# Side-chain preferences of a minibinder for a secreted Bacteroidota protein

The starting design is a 70-residue, two-helix minibinder that lays its second helix across the strands and loops of its target, a secreted protein from Bacteroidota (possibly a single domain of it).

Target sequence: MKTLLLLLALAASSATPLLAQTAPSAWTDPRRVLPDKLRQVPVGLTLWHTPNPNFPEPNPEQPGGYVWKHSTMLRSEVGKLTIVECGSFIWYDATGWKQNLTQTPAEFAELFQCPGGRLRPGRTYTFAKNYRFADNARQLYGGDALWYILARDQAGRLYKGLGLLETEATPR

Starting binder: MTEKEEKELIDETAKIVESEIKAIKKVLKFLKKEDKKLKDGDAILAMFNLRQSLSNKMHELEIILRELKS

The two are predicted to dock like this:
């Protein structure tokens, strides 16, 4: 009994991954609506990922670890825009979308090769190495990542782009 | 193990998890400050990946902490 409880305590401190139930088609939450900051903003950008779905592979730089490798692309559909914010939300559990880290405007400009964060009409900007890492196999859980961009035109009108990335738990 | 002993162990584990979350927050604050100094694209990418990985780990620990306190 005491040994089992100590093992459970040790496992809890190792950030045991929340098992996304891999299967239940009934595992849908009607509260899976857009985060508040995105709901009232008109769409004006296309944002997409490849590959999608995205499968983990062993990370050669971290024995026992994994990496999800993908690229993220975006394009203005409404003309010239200037970046306001780019980031993602992750659905971990029933408590809802959790905002992940956002990119600063300087990070966006460098990572998407978009000087000054100024988006030219119809031009595709690519963040080629948009990777996610797991330290070990216990962190191989899937989950949706809702990527978003917010940008303004010269009149100050705010537009959004959204792209859902499906992150698979099973290595290839 | 008694229920009292089990609860005490769970409470101690929660304190460890809280301490780990706090440590990650301090590292993220430091890295955010250092991020402003970066000019090289590869360094910016590496820093973004590190900050994002730490943020993801912090959120996972926060979920575990809620479960320990439930």
């Amino acid at each position: 009994m005491k040994t089992l409880l100590l093992l459970l305590a040790l496992a809890a401190s190792s950030a045991t991954p929340l098992l996304a139930q891999t299967a239940p088609s009934a595992w849908t939450d009607p509260r899976r609506v857009l985060p508040d900051k995105l709901r009232q903003v008109p769409v004006g950008l296309t944002l997409w990922h490849t590959p999608n779905p995205n499968f983990p592979e062993p990370n050669p730089e971290q024995p026992g670890g994994y990496v999800w490798k993908h690229s993220t692309m975006l394009r203005s559909e409404v003309g010239k825009l200037t970046i306001v914010e780019c980031g993602s939300f992750i659905w971990y559990d029933a408590t809802g979308w959790k905002q992940n880290l956002t990119q600063t405007p300087a990070e966006f400009a460098e990572l998407f090769q978009c000087p000054g964060g100024r988006l030219r009409p119809g031009r595709t900007y690519t963040f080629a190495k948009n990777y996610r890492f797991a330290d070990n196999a216990r962190q191989l859980y899937g989950g949706d990542a809702l990527w978003y961009i917010l940008a303004r035109d010269q009149a100050g009108r705010l537009y959004k782009g959204l792209g859902l990335l499906e992150t698979e738990a099973t290595p290839r | 193990m008694t229920e009292k002993e089990e609860k005490e162990l769970i409470d101690e584990t929660a304190k460890i998890v809280e301490s780990e979350i706090k440590a990650i927050k301090k590292v993220l604050k430091f890295l955010k400050k250092e991020d402003k100094k970066l000019k090289d694209g590869d360094a910016i990418l590496a820093m973004f990946n590190l900050r994002q990985s730490l943020s993801n780990k912090m959120h996972e620990l926060e979920i575990i902490l809620r479960e320990l306190k439930s």

Helix 2 makes most of the contacts, from I44 to R66, while helix 1 touches the target's N-terminal segment and E107. All structures and binding effects described here are computed, not measured in a laboratory.

## Round 1. I16K

Binder I16, in helix 1, has no stable contact with the target. I16K is expected to leave affinity about the same. The variant cannot be placed reliably, so the lysine's contacts are unknown, and the starting design remains the running best.

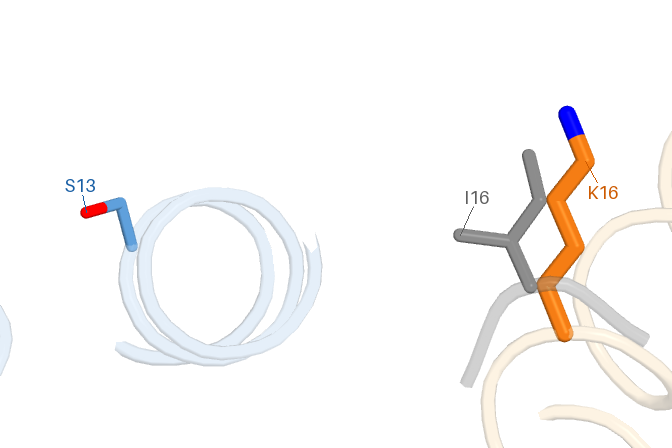
I16K near target S13, with the old side chain gray, the new one orange and target residues blue. In every panel, a dashed line is a polar contact in that particular model; the text counts only contacts that most of the models share.

## Round 2. E20Q and N56E

Binder E20 grazes target S13, and binder N56 hydrogen-bonds to target N100. Together, E20Q and N56E are predicted to make the design bind worse, and both are dropped. No dependable pose emerges. Glutamate may be too long for position 56, but the mutations' effects cannot be separated.

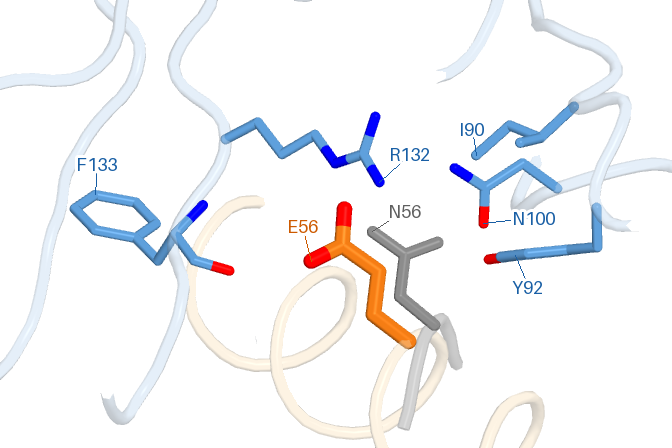
N56E, overlaid on the earlier pose, among target Y92, N100 and R132.

## Round 3. H59R and E60Q

Binder H59 rests against target Y92 and hydrogen-bonds to the Q99 backbone, while binder E60 packs against and hydrogen-bonds to target Y141. Modelled with the target, the H59R and E60Q variant is seemingly a weaker binder, and it is set aside. Its placement is uncertain, so contacts cannot explain the decline.

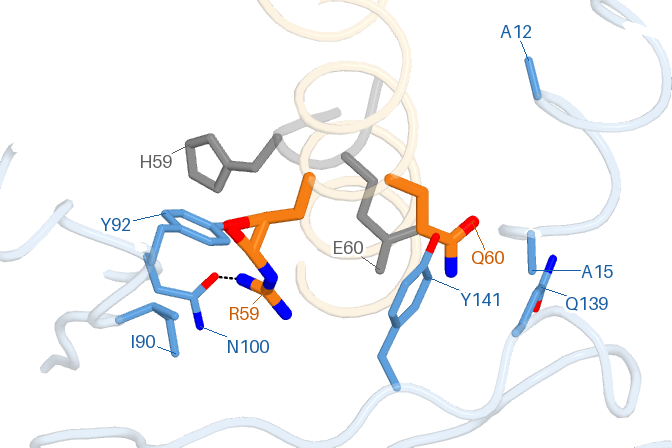
H59R and E60Q with target Y92, N100 and Y141.

## Round 4. L45W

Binder L45 lies against target L111, F127 and K129. Predicted binding strength for L45W is lower than for the running best, so leucine stays. The variant's pose is unresolved, but the bulky indole ring plausibly crowds this patch.

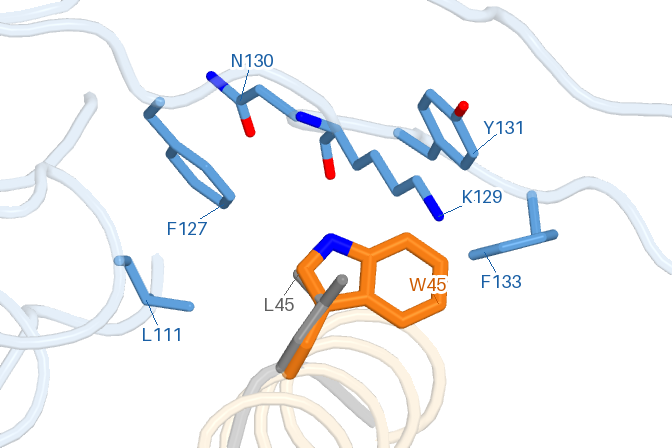
L45W, overlaid on the earlier pose, beside target L111, F127 and K129.

## Round 5. F48K and E60H

In helix 2, F48 packs against target Q103, L111 and F127, and binder E60 hydrogen-bonds to target Y141. F48K and E60H together are expected to raise affinity greatly, and the variant becomes the running best.

K48 lies along target L101, L111 and F127 and hydrogen-bonds to N130 and the Y131 backbone. H60 gives up the glutamate's hydrogen bond but packs against both target Y92 and Y141. Nearby, binder R51 gains a hydrogen bond to the target T102 backbone, and binder S55 loses its bond to target N100. Lysine probably suits a hydrophobic patch with polar groups beyond it, and histidine a pair of aromatic rings, though neither mutation can be credited alone.

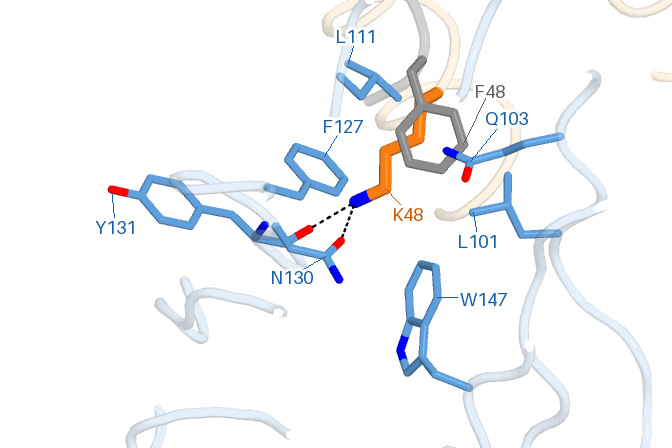
F48K among target L101, L111, F127, N130 and Y131.

## Round 6. I44Q

Binder I44 sits against a target helix at E107, E110 and L111. I44Q is predicted to make the design bind far worse and is discarded. No reliable pose is available, but a polar amide is probably a poor substitute for hydrocarbon against that leucine and the glutamates' aliphatic stems.

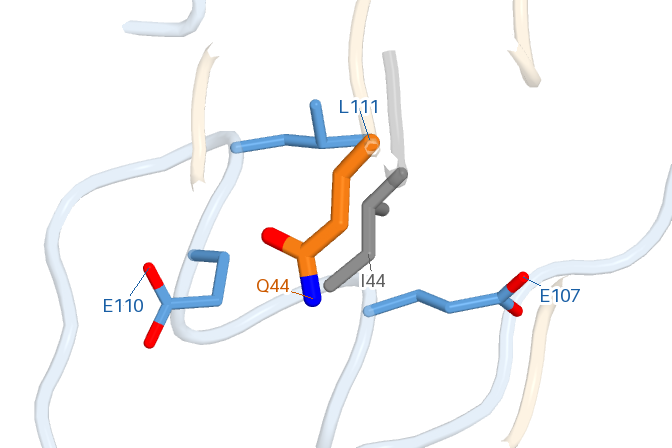
I44Q facing target E107, E110 and L111.

## Round 7. N56D

Binder N56 now hydrogen-bonds to target Y92 and N100. In the modelled complex, the N56D variant is seemingly a much stronger binder, and it becomes the running best.

D56 keeps those bonds, packs against Y92 and forms a salt bridge with target R132. The likely advantage is a complementary charge added with almost no change in shape. Glutamate in round 2 offers the same charge, which suggests that length also matters, although E20Q clouds that comparison.

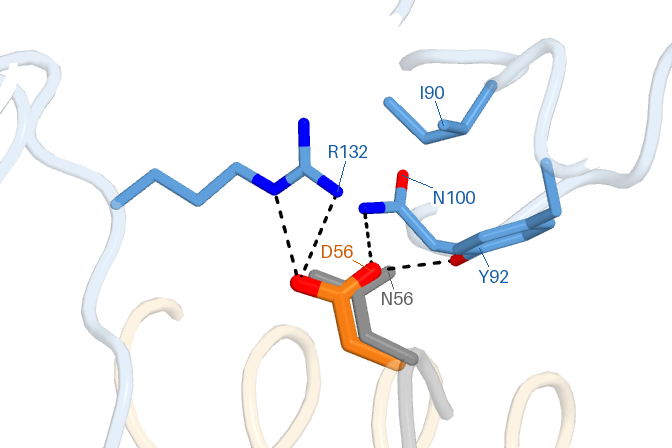
N56D with target I90, Y92, N100 and R132.

## Round 8. L9V and T13M

Binder L9 and T13, in helix 1, have no persistent target contacts at this stage. Computed binding strength with L9V and T13M seems level with the running best, and neither is kept. The pose shifts: both new residues meet target L7, M13 also reaches target A11, and binder K57 touches target D135 and Q139. These contacts apparently bring no net benefit.

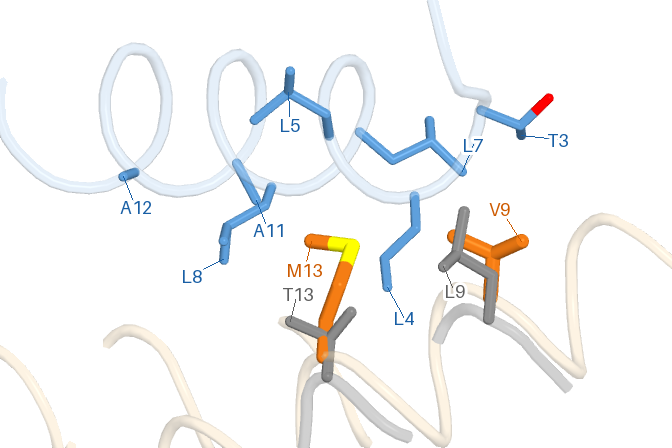
L9V and T13M near target L7, L8 and A11.

## Round 9. H59R

Binder H59 packs against target Y92 and K98 and hydrogen-bonds to the Q99 backbone. H59R alone is expected to lower affinity, so histidine stays. Arginine keeps the same contacts, binder Q52 and S55 gain hydrogen bonds to target N100, and binder D35 loses its packing against target E107. These changes do not clearly explain the result.

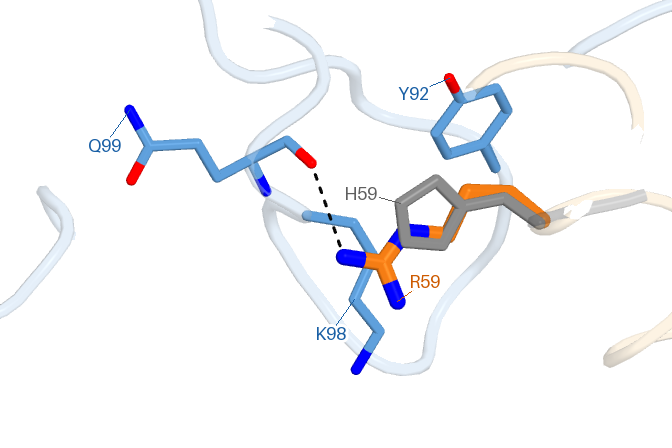
H59R beside target Y92, K98 and Q99.

## Round 10. K48V

Binder K48 spans target L101, L111 and F127 to hydrogen-bond with N130 and the Y131 backbone. K48V is predicted to make the design bind worse and is rejected. In a shifted pose, valine touches target L101, E107 and L111 but loses F127 and the hydrogen bonds. The position therefore seems to reward lysine's reach and polar tip.

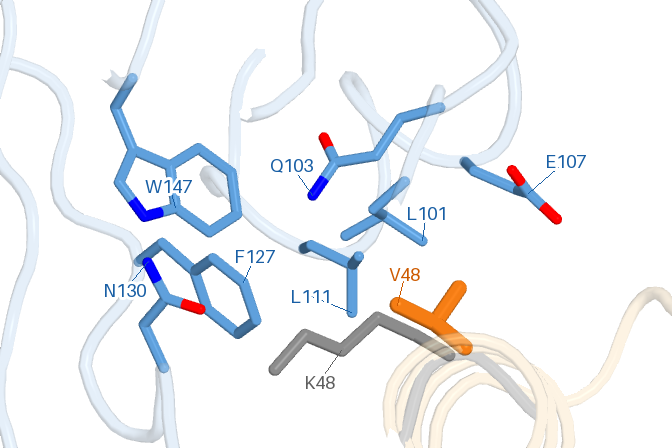
K48V among target L101, E107, L111, F127 and N130.

## Round 11. H60Y and I64L

Binder H60 lies against target Y92 and Y141, whereas binder I64 has no consistent partner. As modelled, the H60Y and I64L variant seemingly binds no differently, and it is not carried forward. Y60 meets the same tyrosines, L64 brushes target A15, and binder H59 loses its bond to the target Q99 backbone. Either ring may serve at position 60.

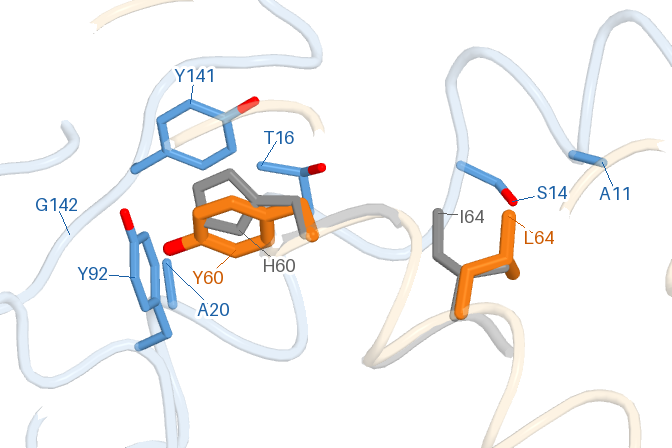
H60Y and I64L with target S14, T16, Y92 and Y141.

## Round 12. Q52L and L61M

Binder Q52 rests on target N100, and binder L61 only skims target A12. Predicted binding strength with Q52L and L61M is lower than for the running best, which stands. The binder shifts, L52 packs against target R132 instead, and M61 finds no lasting contact. Leucine may suit these polar surroundings poorly, but L61M could also contribute.

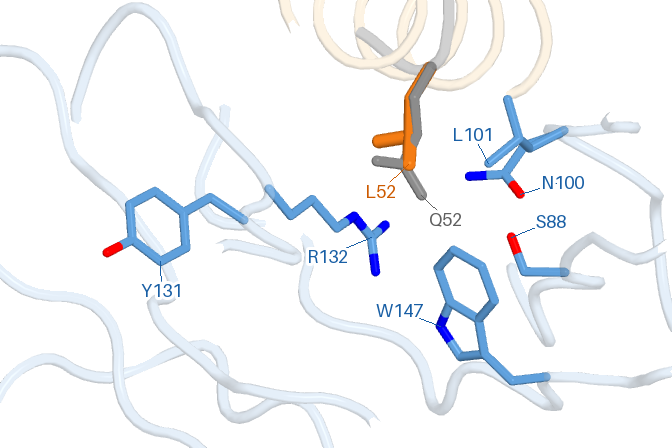
Q52L near target N100, Y131 and R132.

## Round 13. N49I

Binder N49 packs against target F133. N49I is expected to lower affinity and is dropped. Isoleucine still meets F133, while binder Q52 gains contact with target R132 and binder S55 hydrogen-bonds to the target N100 backbone. The contacts offer no evident reason for the loss.

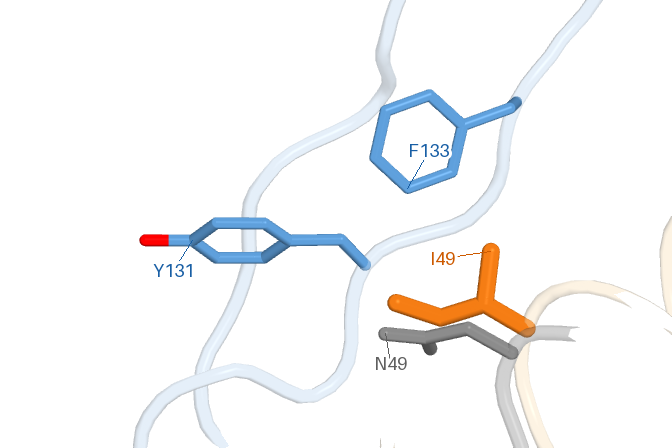
N49I beside target Y131 and F133.

## Round 14. E20I

Binder E20, in helix 1, makes no sustained contact in the running best. With E20I, the design is predicted to bind much as before, and glutamate is retained. Isoleucine also fails to engage the target, which probably explains the indifference.

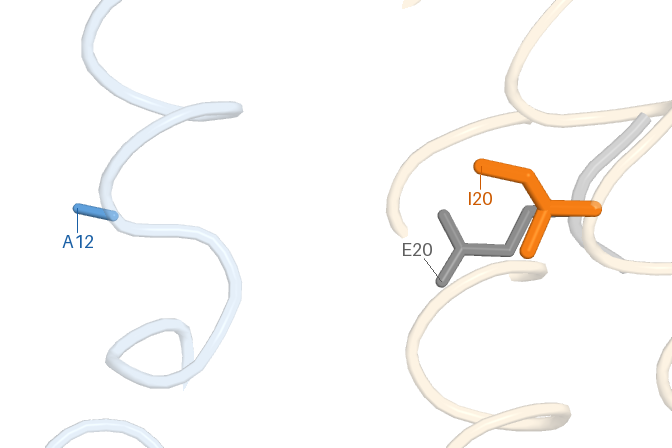
E20I with target A12.

## Round 15. M1L

Binder M1, in the N-terminal loop, has no settled contact with the target. Computed binding strength for M1L seems level with the running best, so methionine stays. Leucine likewise finds no partner, suggesting that this terminus contributes little.

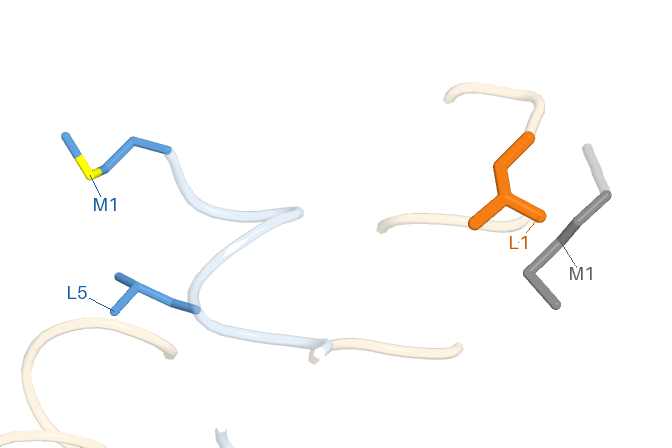
Binder M1L with target M1 and L5.

## The resulting design

The best design overall comes from round 7 and carries F48K, N56D and E60H. It is predicted to bind far better than the starting design, and its interface is modelled with confidence.

Final binder: MTEKEEKELIDETAKIVESEIKAIKKVLKFLKKEDKKLKDGDAILAMKNLRQSLSDKMHHLEIILRELKS

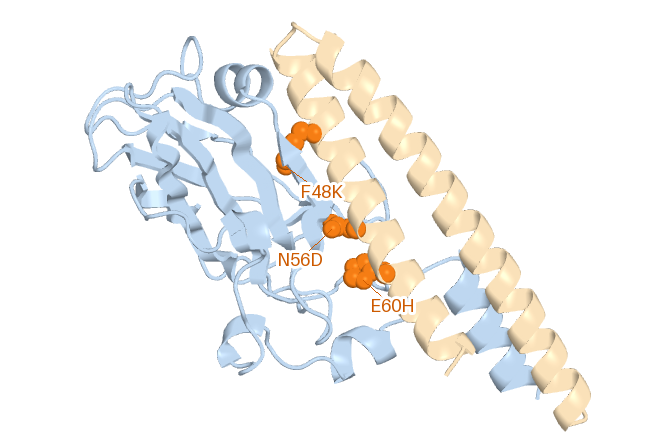
The final complex, with the target pale blue, the binder pale orange and side chains that differ from the start as orange spheres.

## What the target wants from a binder

The predictions favor an interface carried by helix 2. At one end, they prefer aliphatic side chains at binder positions 44 and 45, against target L111 and its neighbors, and a lysine at 48 that can cross this patch and donate hydrogen bonds beyond it. Farther along, they favor a short acid at 56 facing target R132, histidine at 59, and probably a ring at 60 against target Y92 and Y141. Binder R51 and R66 form salt bridges with target E107 and D93, respectively, although neither is tested by mutation.

The predictions argue most strongly against glutamine at 44, and also against tryptophan at 45, valine at 48, isoleucine at 49 and arginine at 59. Leucine at 52 and glutamate at 56 are suspect, but only from paired mutations. Changes confined to helix 1 or the binder's N-terminus make little predicted difference.